# Mutating a nanobody against a death-on-curing family toxin

The target is a type II toxin-antitoxin system death-on-curing family toxin from a Candidatus Aenigmatarchaeota archaeon.

Target sequence: MKIEYPSVDDIINANKKAVELLRATKAEKHEILAPKYKIEEIIEKAKGCEGSIKKKAAFLLVEINRKHLFASANKRTSFLVSADFLLANEGKIPLKRKEDVKFLIEIREGKRDLEEVIRWLDG

Starting nanobody, numbered sequentially rather than by an antibody scheme: QVQLVESGGALVQPGGSLRLSCAASGFDLRFYGARWYRQAPGKEREWVAGMGVVMPPGSYEDSVKGRFTISRDDARNTVYLQMNSLKPEDTAVYYCNVAMDREYWGQGTQVTVSS

Structure prediction before any mutation:
């Protein structure tokens, strides 16, 4: 079965929506900091990654969470993209619980390995 | 309070069409993915279609691909399932589902496809 990957525009749009979802401050805005080819590299690495749909979803989440592609909402963007990837390819939507904010911060801080992220996405 | 209400289920002949609606209240549907499930008598509930937040288009279970279309109207906070070329095998109660802090379900709407 063909795997559906996000486009560069999908990831950029995810950040726009992530900013719209939360108004943590009025200073938050949709602004791309990384050159487009860095977003392309993440997508191509996900395509080249051997493994399960969940492993690919975890990879996308971790990369977008850590790479500082946007001025704000990188953590929320990473969750939106990975959640949509799981829905498109497995028909699953990960729950968004209150402790999930802490988990996303811990990913950014390097405290979570890929296997932990896979298990967390699985529920 | 989060609430999902399905409507539009009916008795229809094979080859017919129906449009199901899932009206959401208590949250902004545009920021969450949504799914349709169905449950036939004596069977387990099965996934039918899903629509994400950012990755268009919708996704579908193989047996409905090309016949069913999921969509949404953000102004009405509503998700739709357009069902074309209906078959007796599509007979089921159809449920809307959203995953937030937990999974939320509607009460379901009955679709019956019979001669």
């Amino acid at each position: 079965m063909k795997i559906e990957y996000p486009s560069v525009d999908d990831i950029i749009n995810a950040n726009k929506k992530a900013v719209e979802l939360l108004r943590a401050t009025k200073a938050e805005k949709h602004e791309i900091l990384a050159p487009k080819y860095k977003i392309e590299e993440i997508i191509e690495k996900a395509k080249g990654c051997e493994g399960s749909i969940k492993k690919k979803a975890a990879f996308l989440l971790v990369e977008i969470n850590r790479k500082h592609l946007f001025a704000s909402a990188n953590k929320r963007t990473s969750f939106l993209v990975s959640a949509d990837f799981l829905l498109a390819n497995e028909g699953k939507i990960p729950l968004k619980r209150k402790e999930d904010v802490k988990f996303l911060i811990e990913i950014r801080e390097g405290k979570r390995d890929l296997e932990e992220v896979i298990r967390w996405l699985d529920g | 309070q989060v609430q999902l209400v399905e409507s539009g289920g009916a008795l229809v002949q094979p080859g017919g069409s129906l449009r199901l609606s899932c009206a959401a209240s208590g949250f902004d549907l545009r920021f969450y993915g949504a799914r349709w499930y169905r449950q036939a008598p004596g069977k387990e509930r099965e996934w039918v279609a899903g629509m994400g937040v950012v990755m268009p288009p919708g996704s579908y279970e193989d047996s409905v691909k090309g016949r069913f279309t999921i969509s949404r109207d953000d102004a009405r906070n509503t998700v739709y399932l357009q069902m074309n070329s209906l078959k007796p095998e599509d007979t089921a109660v159809y449920y809307c589902n959203v995953a937030m802090d937990r999974e939320y379900w509607g009460q379901g709407t009955q679709v019956t496809v019979s001669s």

However plausible they look, all structures and binding effects here are computed predictions, not measurements.

## Gly33Val and Arg35Asn

Given Gly33Val and Arg35Asn in CDR1, the variant is expected to bind less well than the starting design. Val33 packs against target Ile93, which glycine only grazed. Asn35, however, gives up the arginine's packing on target Leu87 and Ile93 and its hydrogen bond to the target Gly91 backbone. Binder Met100 also loses its backbone hydrogen bond to target Lys96. Asparagine may lack the necessary reach, but either mutation could be responsible. The starting design remains the running best.

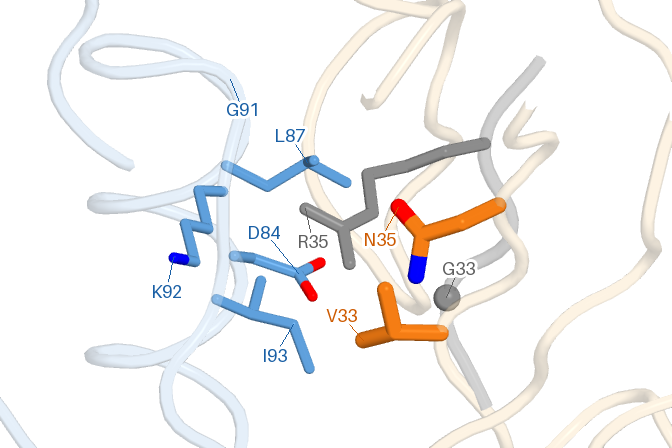
Gly33Val and Arg35Asn near target Leu87, Gly91 and Ile93, with old side chains gray, new ones orange and target residues blue. In every panel, a dashed line is a polar contact in that particular model; a bond that most other predictions lack is treated as absent in the text.

## Gly50Gln

The predicted effect of Gly50Gln on binding is strongly detrimental. Gly50, in CDR2, lies in light contact with target Leu87, and with glutamine there the nanobody cannot be placed reliably. Glycine has only a hydrogen for a side chain, so the likely difficulty is a lack of room.

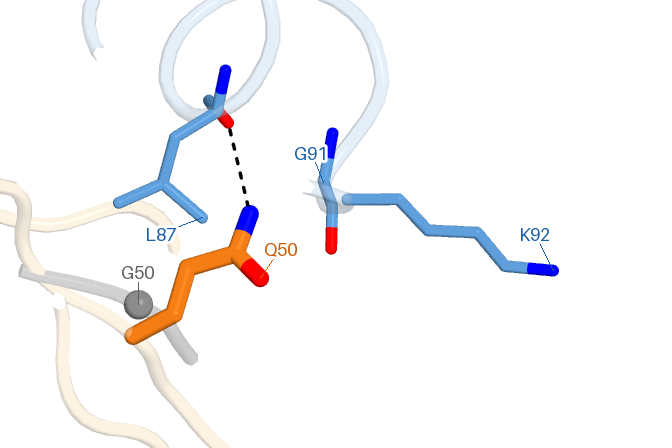
Gly50Gln with target Leu87, Gly91 and Lys92.

## Arg30Tyr and Phe31Ile

The modeled complex suggests that Arg30Tyr and Phe31Ile in CDR1 loosen binding. Arg30 only skims target Lys17 and Glu20, whereas Tyr30 packs against target Leu21. Phe31 rests on target Glu20 and Leu21, but Ile31 meets target Leu22 instead. A flat ring at position 31 may cover this helix better than a branched chain, although the pairing leaves the cause open.

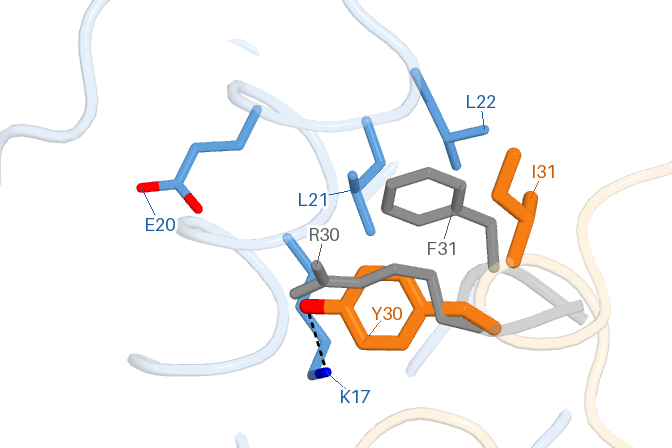
Arg30Tyr and Phe31Ile with target Lys17, Glu20, Leu21 and Leu22.

## Gly33Lys and Val54Tyr

For Gly33Lys with Val54Tyr, the computed verdict is a large loss. In the running best, Val54 of CDR2 nestles against target Ala14, Lys17 and Asp84, while binder Gly33 lies just within reach of target Ile93. The variant yields no dependable complex. Both new side chains are much larger, so crowding at either site is plausible.

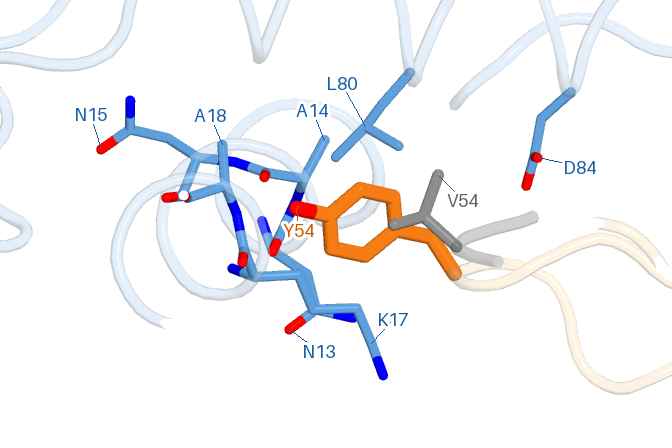
Val54Tyr, laid onto the earlier design's pose, among target Asn13, Ala14, Lys17, Leu80 and Asp84.

## Arg35Glu and Asp101Ser

Given Arg35Glu and Asp101Ser, the variant is expected to fall far short of the running best in binding. Its position on the target is uncertain. Glutamate shortens the side chain that reached the target Gly91 backbone and reverses its charge, while serine removes a CDR3 charge at the fringe of target residues 95 to 97. Their separate effects are unknown.

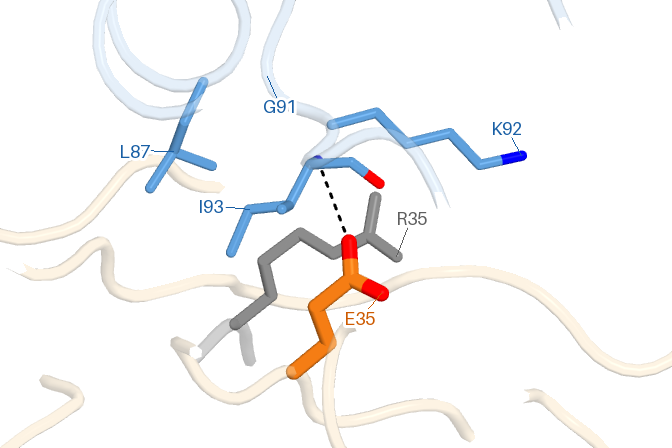
Arg35Glu with target Leu87, Gly91, Lys92 and Ile93.

## Gly52Leu

The effect of Gly52Leu on binding is predicted to be severely detrimental. Gly52 of CDR2 brushes target Asp84 and Leu87, and the leucine variant finds no convincing binding orientation. The backbone of neighboring binder residues 53 to 55 hydrogen-bonds to target Asp84, and added bulk may push this segment away.

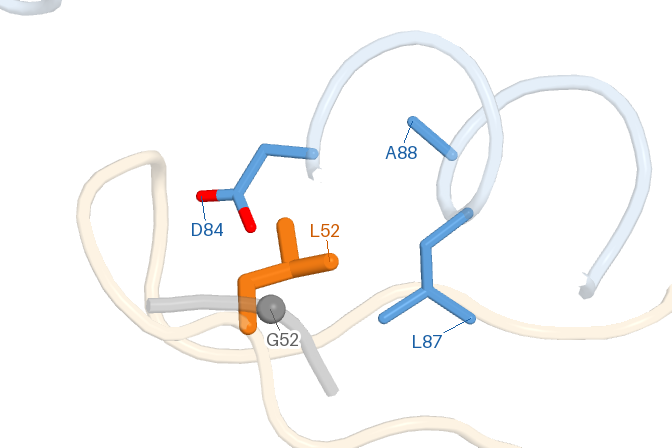
Gly52Leu with target Asp84, Leu87 and Ala88.

## Gly50Asn

Modeling suggests that Gly50Asn weakens binding relative to the running best. Asparagine packs against target Leu87 and hydrogen-bonds to its backbone, where glycine made little contact, but binder Ser59 loses its packing on target Ala88. A new hydrogen bond need not repay the cost of accommodating a polar group and stripping it of water.

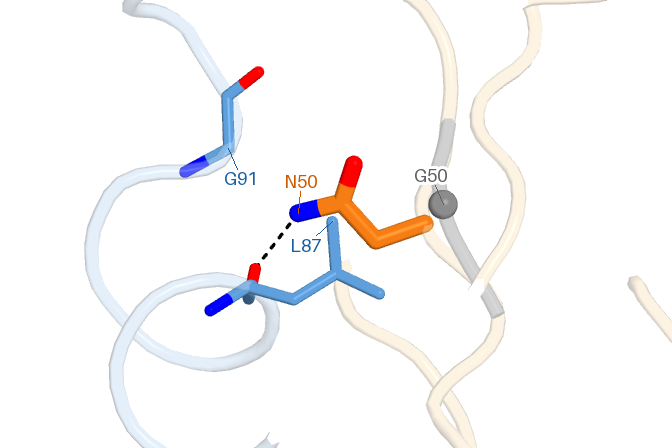
Gly50Asn beside target Leu87 and Gly91.

## Val54Ile

Val54Ile is judged a loss in predicted binding. Isoleucine keeps the valine's contacts and also reaches target Leu80 and Val81, but binder Met55 no longer packs against target Asp10. The site may already be full, so that one more carbon disturbs the neighboring residue.

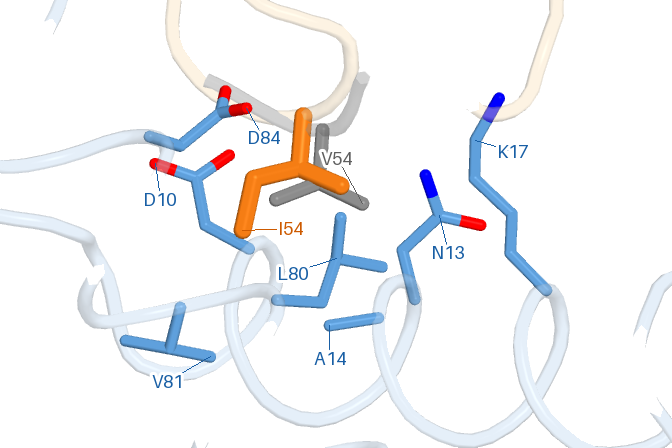
Val54Ile among target Asp10, Ala14, Lys17, Leu80, Val81 and Asp84.

## Gly33Leu and Met100Ser

With Gly33Leu and Met100Ser, the variant is expected to trail the running best in binding. Leu33 reaches target Leu95, Ser100 in CDR3 lacks the methionine's backbone hydrogen bond to target Lys96, and the nanobody shifts. Binder Trp47 and Ser59 gain contacts, but binder Arg35 loses its hold on target Gly91 and Ile93. The movement cannot be assigned to either mutation alone.

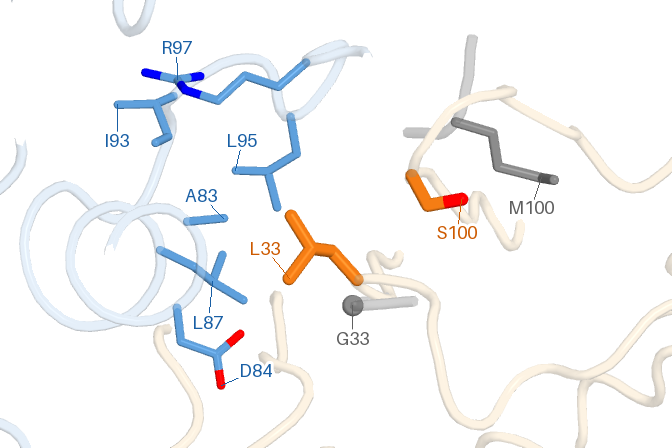
Gly33Leu and Met100Ser with target Leu87, Ile93, Leu95 and Arg97.

## Gly50Ala

The computed effect of Gly50Ala on binding is detrimental. The new methyl group packs against target Leu87 and no contact is lost, so the contacts do not explain the result. Since glutamine and asparagine also fare worse, this position may depend on glycine's small size or its backbone freedom.

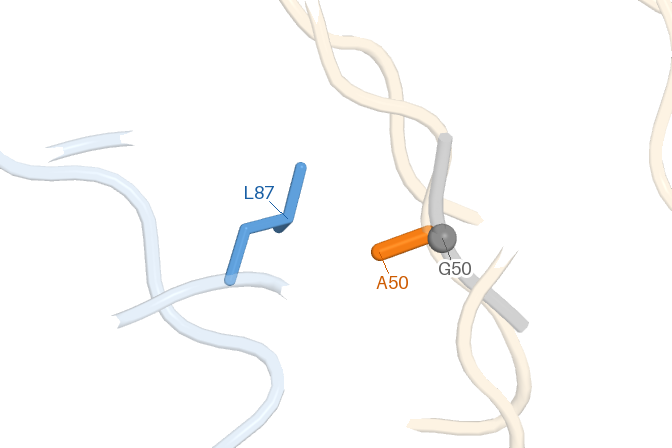
Gly50Ala beside target Leu87.

## Gly33Ala

The modeled complex suggests that Gly33Ala tightens binding. Alanine itself merely trades a faint contact with target Ile93 for one with target Leu87. Elsewhere, binder Arg30 gains a backbone hydrogen bond to target Lys17, and binder Val54 exchanges its packing on target Asp84 for target Asp10 and Asn13. The methyl group may act indirectly, by settling CDR1 or adjusting how the nanobody sits. This variant becomes the running best.

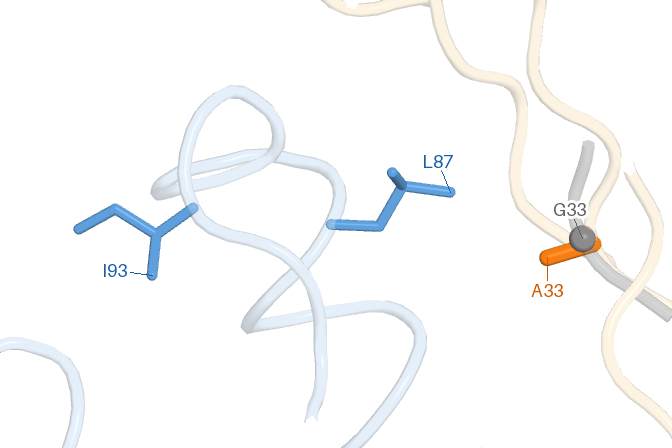
Gly33Ala with target Leu87 and Ile93.

## Ser59Gly

For Ser59Gly, the predicted verdict is a loss. In the running best, Ser59 of CDR2 hydrogen-bonds to the target Leu87 backbone and packs against target Ala88. Glycine scarcely reaches either. The missing hydroxyl is a likely cause, and extra flexibility may add to the cost.

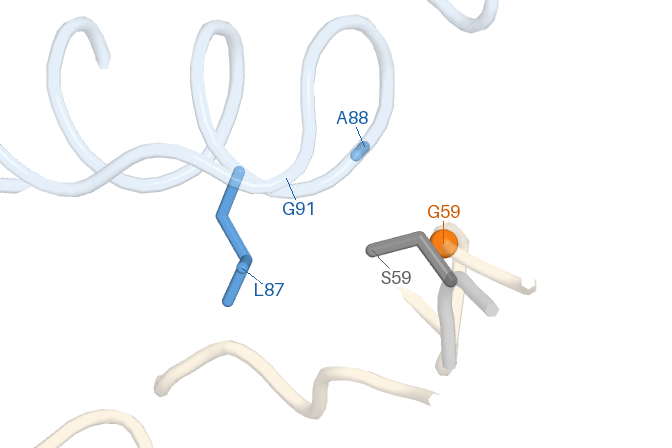
Ser59Gly with target Leu87, Ala88 and Gly91.

## Phe31Asp and Met100Lys

Given Phe31Asp and Met100Lys, binding is expected to fall far below that of the running best. Phe31 spreads over target Lys17, Glu20 and Leu21, whereas Asp31 lies against target Leu21 and Leu22. Met100 has no stable contact in the running best, and Lys100 only brushes target residues 94 to 96. A carboxylate beside leucines and near target Glu20 looks unfavorable, though its effect is not isolated.

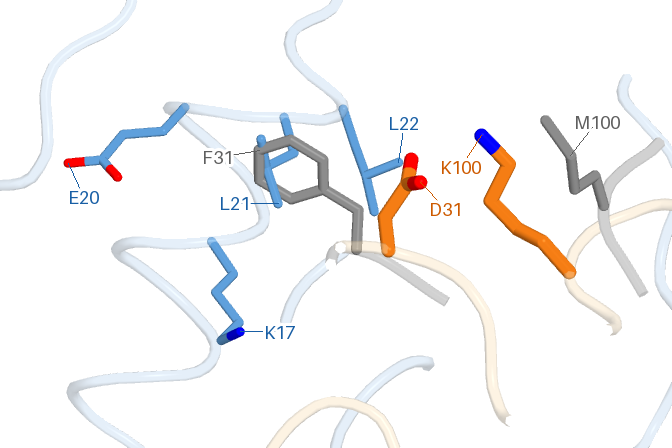
The Phe31Asp and Met100Lys variant with target Lys17, Glu20, Leu21 and Leu22.

## Gly52Trp

Gly52Trp has a strongly detrimental effect on predicted binding. No reliable complex emerges. As with leucine, the space that glycine occupies beside target Asp84 and Leu87 is probably too small for the replacement.

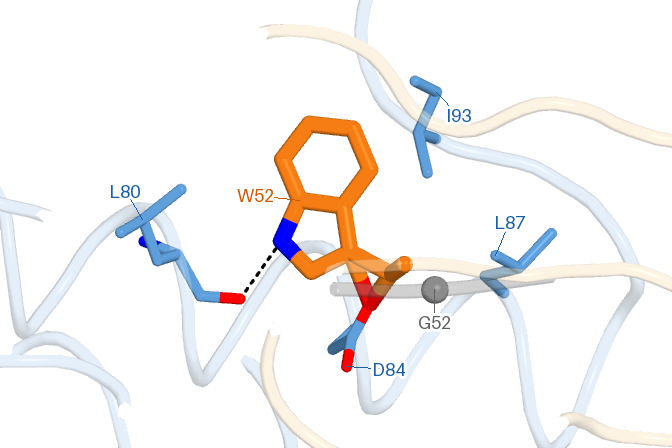
Gly52Trp with target Leu80, Asp84, Leu87 and Ile93.

## Gly52Asp

Modeling suggests that Gly52Asp greatly loosens binding, and the nanobody's placement is again unresolved. Repulsion from target Asp84 could contribute, but uncharged leucine and tryptophan also bring large losses. A need for glycine's size or backbone geometry would explain all three.

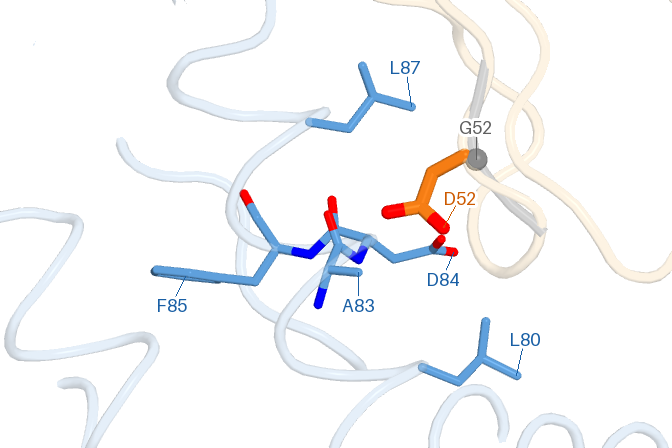
Gly52Asp, laid onto the earlier design's pose, near target Leu80, Ala83, Asp84 and Leu87.

## Arg30Ser

For Arg30Ser, the computed verdict is a gain. In the running best, Arg30 makes a backbone hydrogen bond to target Lys17 and a salt bridge with target Glu20. Serine gives up the salt bridge and hydrogen-bonds to that lysine. Exposed salt bridges are often worth little, and a small neutral partner may suit the lysine better than a flexible, positively charged one. Arg30Ser joins Gly33Ala in the running best.

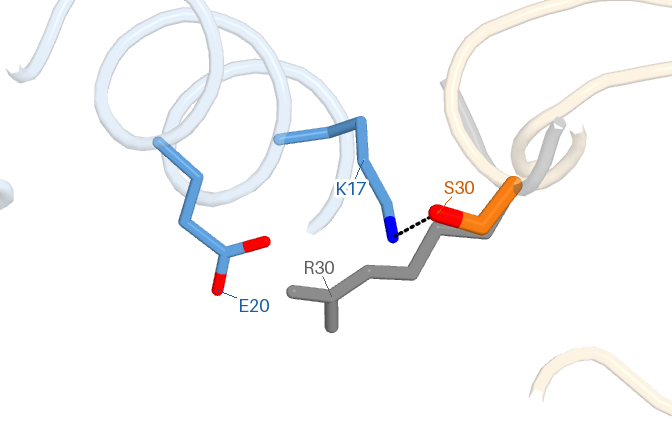
Arg30Ser with target Lys17 and Glu20.

## Met55Trp

Given Met55Trp in CDR2, the variant is expected to bind less well than the running best. Methionine packs against target Glu4, Tyr5, Pro6, Asp10, Asp84 and Phe85. Tryptophan keeps these and adds target Ala88, but binder Ser30 loses its hydrogen bond to target Lys17. The rigid ring may reseat the nanobody where flexible methionine adapts to the surface.

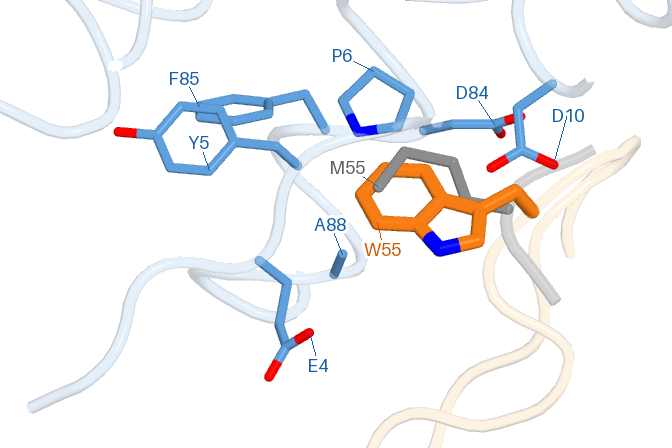
Met55Trp among target Tyr5, Pro6, Asp10, Asp84, Phe85 and Ala88.

## Pro56Ile and Pro57Ser

The predicted effect of Pro56Ile and Pro57Ser on binding is favorable. Of these CDR2 prolines, only Pro56 grazes the target, at Asp10, and neither replacement makes a lasting contact. Binder Val54, however, gains packing on target Leu80. Proline restricts the backbone, so the changes may let the loop settle more closely. Neither can be credited alone, and both are carried forward.

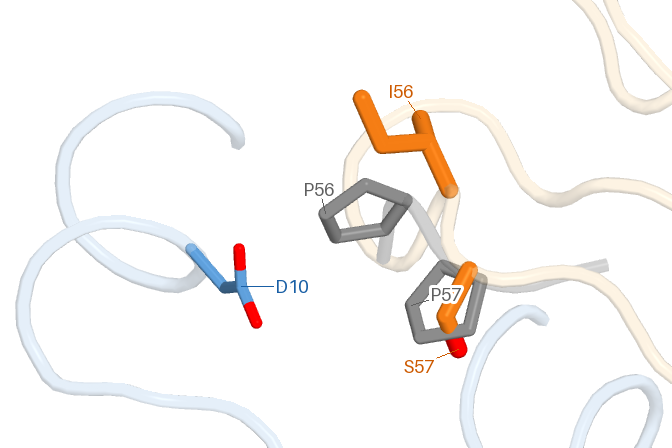
Pro56Ile and Pro57Ser with target Asp10.

## Val54Leu

Modeling suggests that Val54Leu sharply weakens binding. Valine packs among target Asp10, Asn13, Ala14 and Leu80, with a backbone hydrogen bond to target Asp84, whereas the leucine variant has no trustworthy placement. Together with the milder loss from isoleucine, this points to a snug site that prefers valine's size and perhaps its branching next to the backbone. Valine stays.

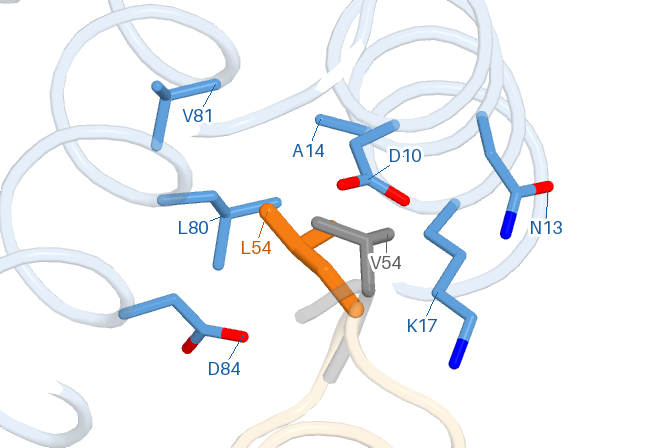
Val54Leu among target Asp10, Asn13, Ala14, Leu80 and Asp84.

## The final design

The overall best carries Arg30Ser, Gly33Ala, Pro56Ile and Pro57Ser. It is predicted to bind far better than the starting design, and its interface is modeled with confidence.

Final sequence: QVQLVESGGALVQPGGSLRLSCAASGFDLSFYAARWYRQAPGKEREWVAGMGVVMISGSYEDSVKGRFTISRDDARNTVYLQMNSLKPEDTAVYYCNVAMDREYWGQGTQVTVSS

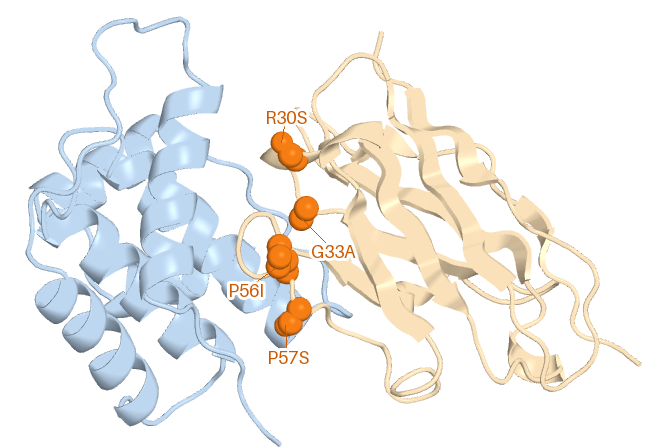
The final complex, with the target pale blue, the binder pale orange and the side chains that differ from the start as orange spheres.

## What this target wants from a binder

The predictions favor an interface centered on binder Val53, Val54 and Met55, whose backbone hydrogen-bonds to target Asp84. The valines pack against the target helices bearing Lys17 and Leu80, while methionine reaches target Tyr5, Pro6 and Phe85. Moderate hydrophobic size is preferred: isoleucine at 54 and tryptophan at 55 touch more of the target yet lower predicted binding.

Nearby, the predictions favor glycine at binder positions 50 and 52, and a serine at 59 to hydrogen-bond to the target Leu87 backbone. Isoleucine and serine together are preferred to the prolines at 56 and 57, probably through loop shape.

In CDR1, they favor a small polar serine at 30, facing target Lys17, and alanine at 33. Binder Phe31 covers target Lys17, Glu20 and Leu21, and binder Arg35 lies against target Leu87. Keeping both and avoiding bulk at 33 is consistent with the results, though that evidence comes only from paired mutations. Framework Trp47 packs against target Gly91 and Lys92, and the backbone of binder Asp101 hydrogen-bonds to target Lys98, but neither contribution is tested separately.

Above all, the predictions argue against adding side chains at binder positions 50 and 52 or enlarging Val54.